# Edits to a minibinder against a DUF4268 domain-containing protein from Bacillus

Target, DUF4268 domain-containing protein: MFRWFQKNNKVNEEKDEQYLEIKNEQINEQLKQKIMELESISEDICSKYQKIYEERFAQKGKLNLKLSIKRDIDGDELEELTSKNCLEYEYRSEINFEYDASKSWEVCTISLWYYYQGYRKSSSIGTLYSGTINELEEEVKATLEELLHSEDN

Starting binder: MAEKLEVRLIPLPDGGLAVRVKYVRDDGSKTASSDIPPVSPDQLLEAIAAAVASVASRVVDPDERTIRVRVRLDGDVIDIDVTVRPSAARRRR

The structures and the outcomes on this page are all computed with a structure prediction model, and real binding may differ.

## A88I + A89R

Both edits fall at the start of the binder's second helix. In the parent, Ala88 rests against the target's Gln18 and Glu139, while Ala89 comes only marginally close to the target's Asn8. The candidate puts a larger hydrophobic side chain at 88 and a long, positively charged one at 89.

With A88I + A89R, the binder likely ranks alongside the parent, which stays as it is.

Ile88 now makes a backbone hydrogen bond to the target's Glu139 and sits against Ala142. The Arg89 side chain hydrogen-bonds to the backbone of the target's Asp16 and lies along Asp16 and Gln18. The binder also settles into a slightly different placement, with Arg65 newly touching the target's Thr127. Arg beside an acid is sensible chemistry, but the contacts don't show why these additions bring no predicted gain.

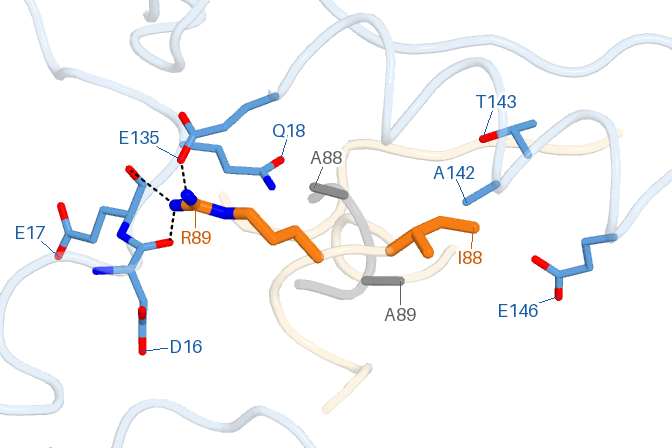
A88I + A89R, with the old side chains in gray, the new ones in orange and the target's residues, including Asp16, Gln18, Ala142 and Glu146, in blue. Dashes in these pictures mark polar contacts in a single prediction; a bond that most other predictions lack is treated as absent in the text.

## R70Y + R92E

Arg70 is in the binder's fourth strand. In the parent it forms a salt bridge with the target's Glu106, lies against Glu106 and Asp152, and hydrogen-bonds through its side chain to the backbone of Glu151. Arg92, near the end of the second helix, has no steady contact with the target. The candidate makes 70 aromatic and uncharged, and turns 92 from positive to negative.

By the model's reckoning, the R70Y + R92E variant is a weaker binder than the parent, so neither edit is kept.

The model no longer settles on a reliable arrangement, so there are no new contacts to read. A likely factor is that Tyr70 can't replace the positive charge that faced Glu106, though the share of R92E is unknown.

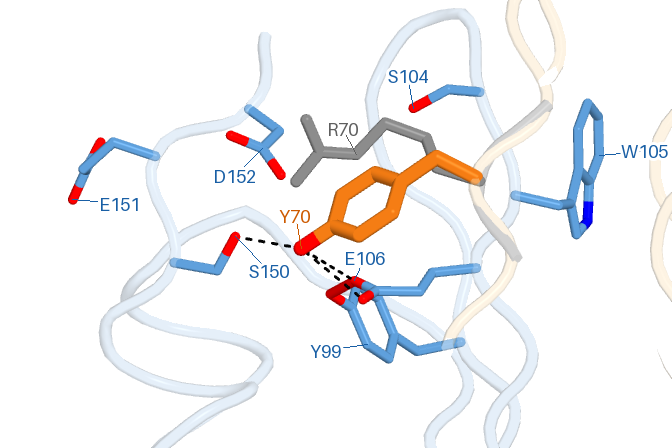
R70Y, shown with the target's Tyr99, Ser104, Trp105, Glu106, Ser150, Glu151 and Asp152.

## S57D + V82D

Ser57 sits on the binder's first helix, where its backbone hydrogen-bonds to the target's Arg92. Val82 is in the fifth strand, with no steady target contact in the parent. Both positions become Asp.

The predicted grip of the S57D + V82D variant on the target loosens, and the parent is unchanged.

Its placement on the target is too uncertain to interpret. Charge alone doesn't explain the result at 57, since an acid near Arg92 could have been favorable. Asp generally suits a beta strand less well than Val, so V82D may be part of the problem, but the two edits were never separated.

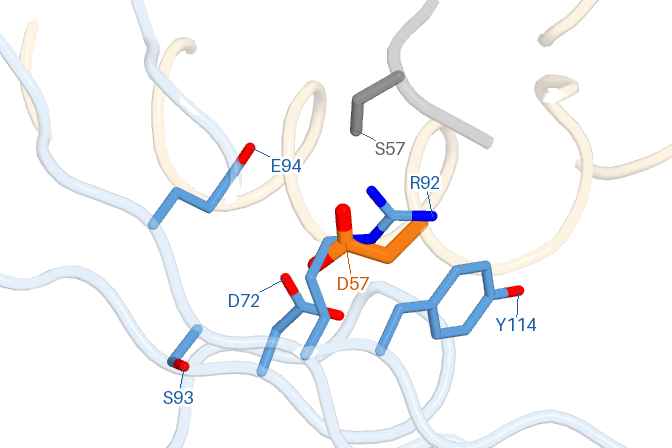
S57D laid onto the earlier design's pose, with the target's Asp72, Arg92, Ser93, Glu94 and Tyr114.

## A49V + R72W

Ala49, on the first helix, lies against the target's Trp105. Arg72, in the fourth strand, covers the target's Ser104. The candidate adds a little bulk at 49 and swaps a charged side chain for a large aromatic one at 72.

The A49V + R72W pair is predicted to compromise affinity for the target, and the parent carries on without it.

No dependable set of contacts comes out of the model for this candidate. Both new side chains differ in size from the old ones, so a poorer fit around Ser104 and Trp105 is a reasonable guess. Which edit matters more can't be told.

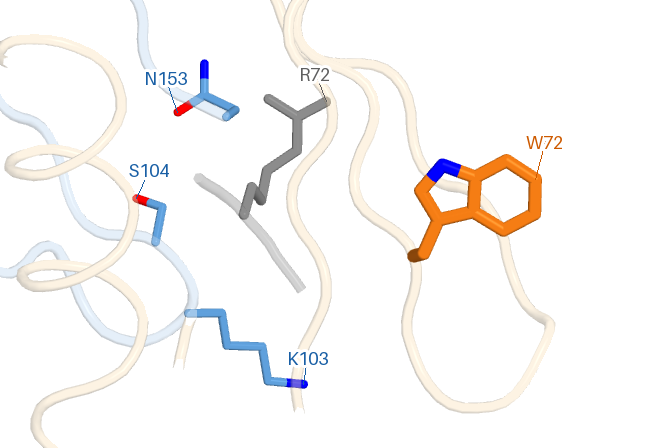
R72W laid onto the earlier design's pose, with the target's Lys103, Ser104 and Asn153.

## P62R + D81E

Pro62 is in the loop after the first helix and nestles among the target's Tyr114, Tyr116 and Arg120. Asp81, in the fifth strand, has no steady target contact. The candidate places a positive charge at 62 and lengthens the acid at 81.

With P62R + D81E, the binder is expected to rank alongside the parent, which is retained.

Arg62 leaves the Pro62 contacts behind and makes only a marginal approach to the target's Glu21; Glu81 stays out of contact. The binder moves a little: Arg58 now touches the target's Arg92, and Leu45 loses Ser104. Repulsion from Arg120 may be why Arg62 doesn't stay where Pro62 was.

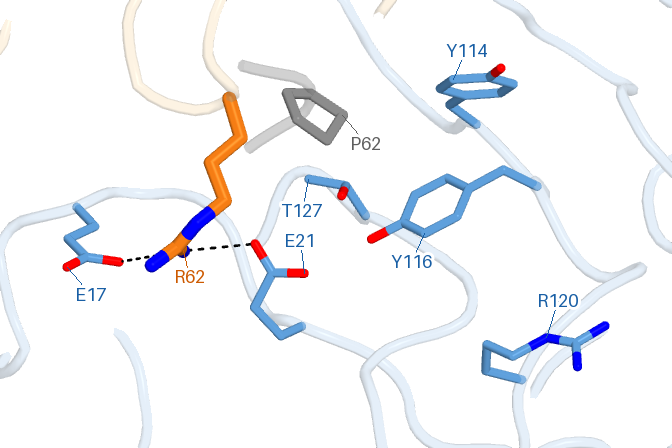
P62R, shown with the target's Glu17, Glu21, Tyr114, Tyr116, Arg120 and Thr127.

## R90K + R92K

Arg90 and Arg92 both belong to the second helix, and neither has a steady contact with the target in the parent. Each is exchanged for Lys, which keeps the positive charge on a different side chain.

By the model's reckoning, the R90K + R92K variant is as good a binder as the parent, and the parent doesn't change.

Lys90 now lies against the target's Asp16, while Lys92 remains free. Elsewhere, Leu5 meets the target's Trp4, Ser87 hydrogen-bonds to Asp16, and Arg58 comes near Arg92, a pairing of like charges. The preserved charge fits the even result.

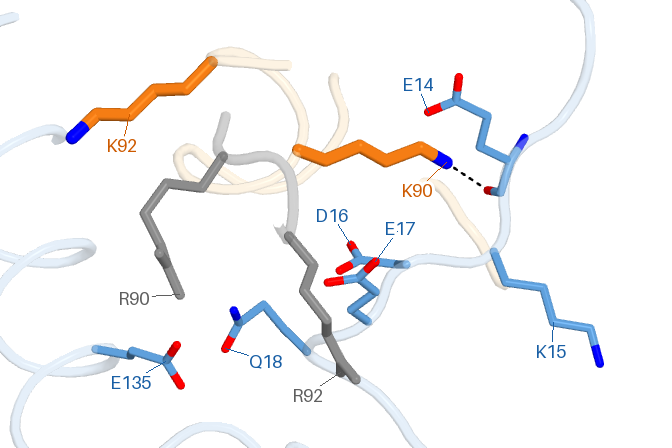
R90K + R92K, shown with the target's Glu14, Lys15, Asp16, Glu17, Gln18 and Glu135.

## L45V + R91T

Leu45, on the first helix, rests on the target's Ser104. Arg91, on the second helix, has no steady target contact. The candidate shortens the hydrophobic side chain at 45 and removes a charge at 91.

The grip of the L45V + R91T variant on the target is predicted to loosen, leaving the parent in place.

The model gives no trustworthy view of the new interface. Val is smaller than Leu and may fill the space by Ser104 less fully, but losing Arg91 could matter as much, as this is a region where the target has several acids.

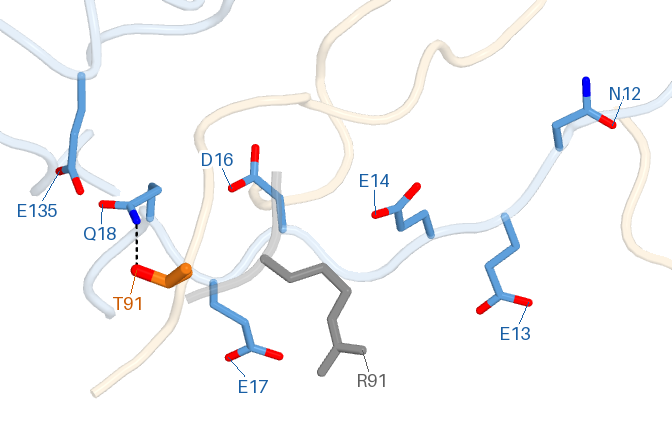
R91T, shown with the target's Asn12, Glu13, Glu14, Asp16, Glu17, Gln18 and Glu135.

## S33A + R70L

Ser33, in the third strand, has no steady contact with the target. Arg70 is the fourth-strand residue that bridges to the target's Glu106 and reaches Glu151 and Asp152. Here 33 loses its hydroxyl group, and 70 becomes a hydrophobic Leu.

The S33A + R70L combination is expected to compromise affinity for the target, and it isn't carried forward.

Once more, the predicted arrangement is too unsure to yield contacts. Leu70 has no charge to offer Glu106, which fits the result for Tyr at the same position, although S33A came along with it.

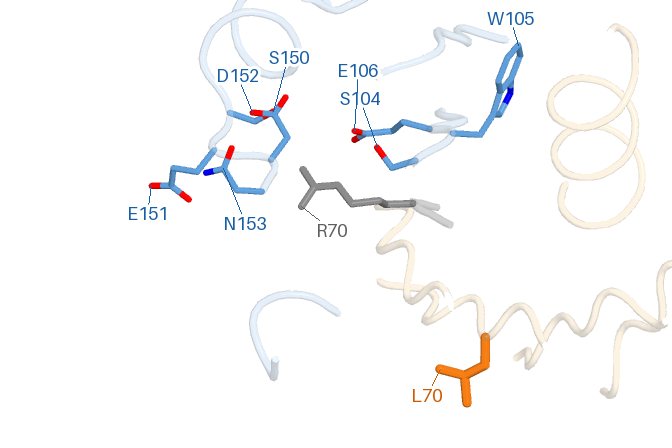
R70L laid onto the earlier design's pose, with the target's Ser104, Trp105, Glu106, Ser150, Glu151, Asp152 and Asn153.

## R68E + R70T

These two fourth-strand arginines both form salt bridges with the target's Glu106. Arg68 also lies against Leu147 and hydrogen-bonds to Ser150, and Arg70 also reaches Asp152 and the backbone of Glu151. The candidate makes 68 acidic and 70 small and polar.

With R68E + R70T, the binder likely ranks below the parent, which keeps both arginines.

The interface can't be modelled with confidence. Glu68 would bring a negative charge toward the negative Glu106 just as Thr70 gives up a positive one, so repulsion is a plausible cause.

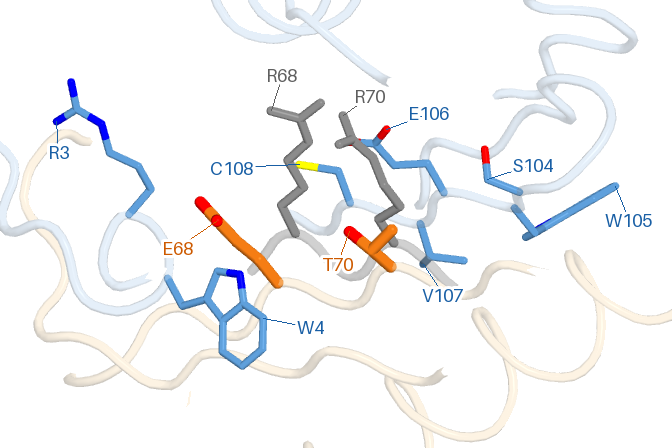
R68E + R70T laid onto the earlier design's pose, with the target's Arg3, Trp4, Ser104, Trp105, Glu106, Val107 and Cys108.

## I67V + R68F

Ile67 pairs backbone to backbone with the target's Thr109. Its neighbor Arg68 bridges to Glu106, lies against Glu106 and Leu147, and hydrogen-bonds to Ser150. The candidate trims 67 slightly and makes 68 aromatic.

By the model's reckoning, the I67V + R68F variant is a stronger binder than the parent. It becomes the new parent, with both edits carried forward.

Val67 keeps the backbone pairing with Thr109. Phe68 gives up the salt bridge and the Ser150 hydrogen bond but still lies against Glu106 and Leu147. With a small adjustment in placement, Leu5 reaches the target's Phe2 and Trp4, and Ser57 hydrogen-bonds to Glu94. An aromatic side chain beside Leu147 is a good hydrophobic match, which may outweigh the lost polar contacts.

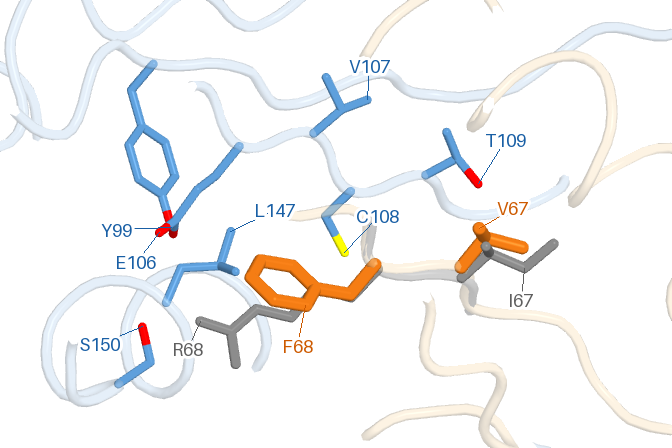
I67V + R68F, shown with the target's Tyr99, Glu106, Val107, Cys108, Thr109, Leu147 and Ser150.

## R25D + V71A

Arg25, in the second strand, has no steady target contact. Val71, in the fourth strand, pairs backbone to backbone with the target's Trp105. The candidate reverses the charge at 25 and shrinks the side chain at 71.

The grip of the R25D + V71A variant on the target is predicted to tighten, so both edits join the parent.

Ala71 keeps its backbone pairing with Trp105, and Asp25 stays clear of the target. The binder shifts slightly, losing Leu5's contacts with Phe2 and Trp4 and a salt bridge between Asp61 and the target's Lys7. The contacts therefore don't explain the improvement, which may come from within the binder itself.

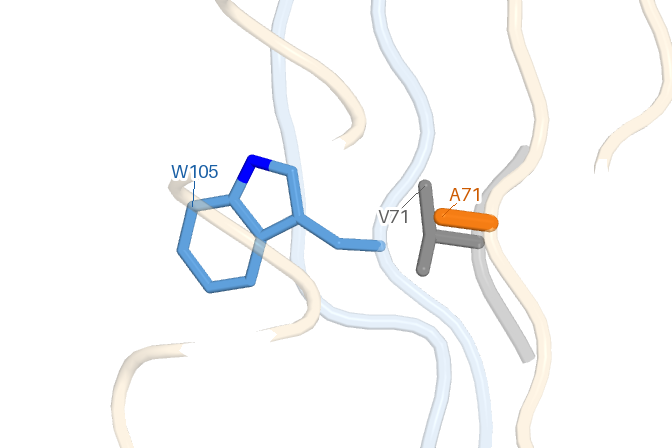
V71A, shown with the target's Trp105.

## S34K + R85N

Ser34, in the third strand, has no steady contact with the target. Arg85, in the fifth strand, forms a salt bridge with the target's Glu146. The candidate introduces a positive charge at 34 and removes one at 85.

The S34K + R85N pair is predicted to boost affinity for the target, and both edits are carried forward.

Lys34 forms a salt bridge with the target's Glu77, and Asn85 exchanges its bridge to Glu146 for a hydrogen bond to Asn12. Ala89 also gains a backbone hydrogen bond to Glu139. The opposite charges of Lys34 and Glu77 offer a simple reason, though the share of each edit isn't known.

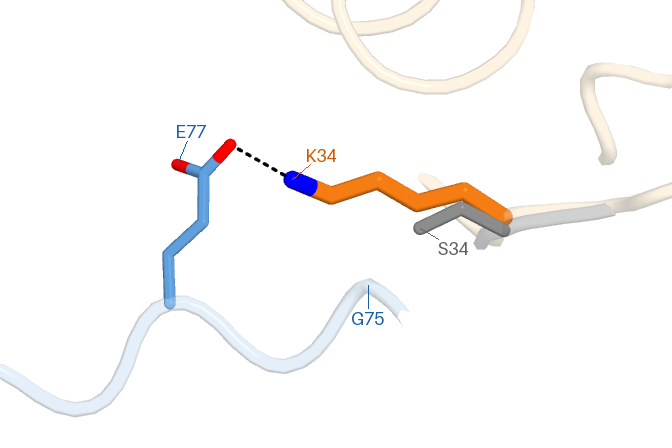
S34K, shown with the target's Gly75 and Glu77.

## K34I + R90K

Lys34 holds the salt bridge to the target's Glu77, and Arg90, on the second helix, now lies against Asp16. The candidate replaces the first with a hydrophobic side chain and the second with another positive one.

With K34I + R90K, the binder likely ranks far below the parent, which is left unaltered.

The model finds no arrangement it can stand behind. Ile34 can't pair with Glu77, while Lys90 keeps its charge and sat in an evenly ranked candidate earlier. That points toward K34I as the costlier edit, but doesn't prove it.

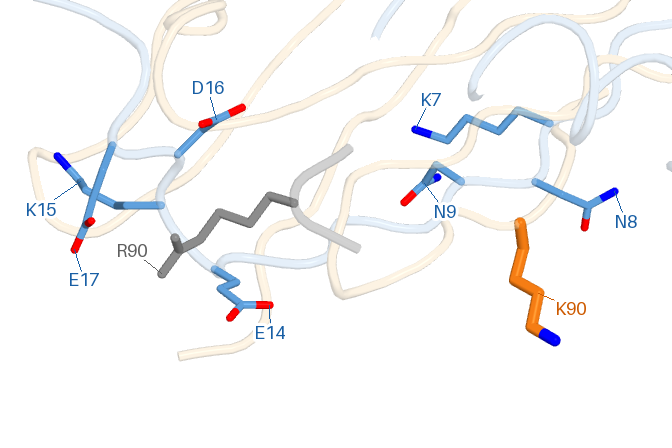
R90K laid onto the earlier design's pose, with the target's Lys7, Asn8, Asn9, Glu14, Lys15, Asp16 and Glu17.

## A71V + L73P

Ala71 and Leu73 are both in the fourth strand, pairing through their backbones with the target's Trp105 and Lys103 respectively. The candidate restores Val at 71 and places Pro at 73.

By the model's reckoning, the A71V + L73P variant is a weaker binder than the parent, which keeps Ala71 and Leu73.

Val71 holds its pairing with Trp105, but Pro73 has little more than a glancing contact with Lys103. Lys34 swaps its bridge to Glu77 for a hydrogen bond to the backbone of Gly75, and Leu45 loses Ser104. Arg65 gains contact with Tyr19 and a backbone pairing with Ser111. Pro has no backbone N–H to give, a probable reason for the lost pairing at 73.

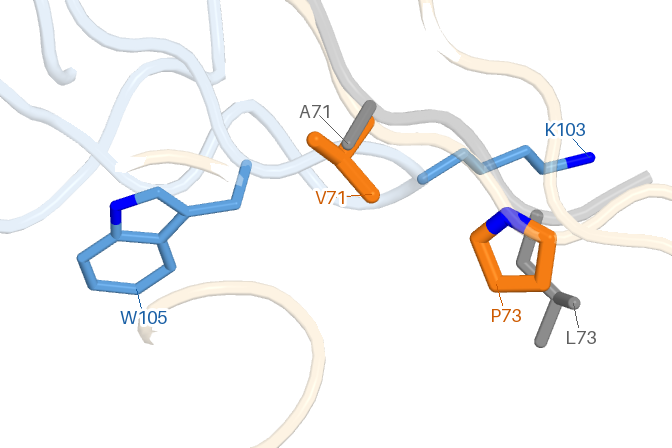
A71V + L73P, shown with the target's Lys103 and Trp105.

## A88I + R90A

Ala88 makes a backbone hydrogen bond to the target's Glu139 and touches Ala142. Arg90 lies against Asp16. The candidate enlarges the hydrophobic side chain at 88 and cuts 90 back to a small, uncharged one.

The grip of the A88I + R90A variant on the target is expected to tighten, and both edits are kept.

Ile88 retains the backbone hydrogen bond and now touches Glu139, Ala142, Thr143 and Glu146, while Ala90 still meets Asp16. Tyr23 gains contact with Val11, the Asp81 side chain hydrogen-bonds to the backbone of Asn8, and the backbone of Val82 hydrogen-bonds to Asn9. Ile88's larger surface against the target helix is the likeliest contributor.

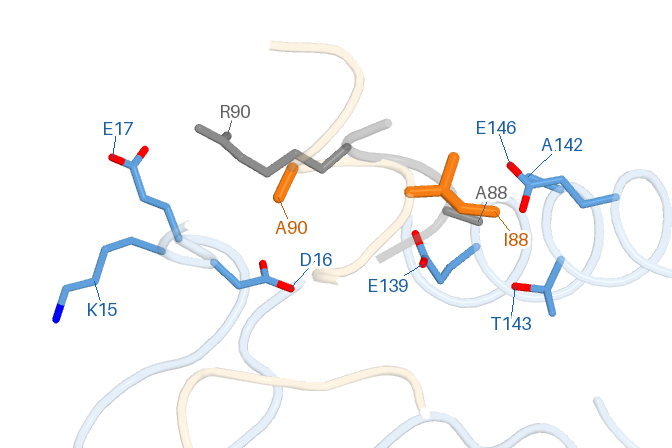
A88I + R90A, shown with the target's Lys15, Asp16, Glu17, Glu139, Ala142, Thr143 and Glu146.

## The overall best design

The last candidate is the best overall, predicted to bind far more strongly than the starting design. It carries R25D, S34K, I67V, R68F, V71A, R85N, A88I and R90A: MAEKLEVRLIPLPDGGLAVRVKYVDDDGSKTASKDIPPVSPDQLLEAIAAAVASVASRVVDPDERTVFVRARLDGDVIDIDVTVNPSIAARRR

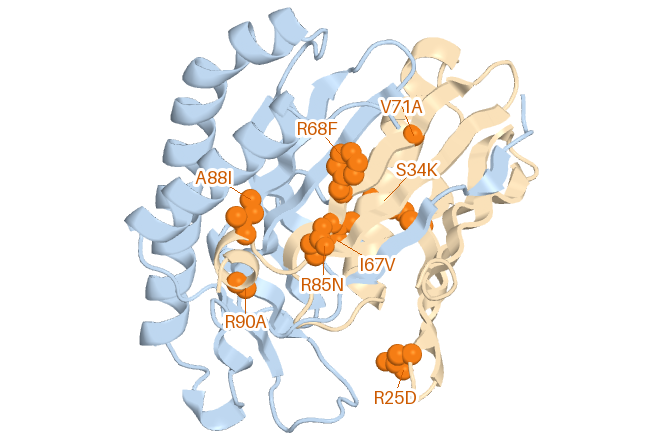
The whole complex, with the target in pale blue, the binder in pale orange and the side chains that differ from the start as orange spheres.

## What this target wants from a binder

The predictions favor a binder that lines up two strands with the target. Positions 65 to 73 pair with the target's strand from Lys103 to Ser111, and positions 78 to 84 pair with the stretch from Arg3 to Asn12. These backbones need to stay free to pair, so Pro at 73 is best avoided.

Side chains then need to suit their neighbors. Position 70 favors Arg, facing Glu106: Tyr, Leu and Thr each appear in a weaker candidate, though always with a second edit. At 68, Phe beside Leu147 does well, while Glu near Glu106 looks risky. Lys at 34 suits Glu77, and losing it coincides with the largest predicted drop.

On the first helix, Leu45, Ala49 and Ala53 cover Ser104, Trp105 and Val107, and the Val edits tried at 45 and 49 both sit in weaker candidates. On the second helix, Ile88 suits the target helix from Glu139 to Glu146, although its benefit appeared only in the later parent. Position 90 is more forgiving, accepting Ala in the best design.

Because every candidate combines two edits, these are preferences to test one at a time, not settled rules.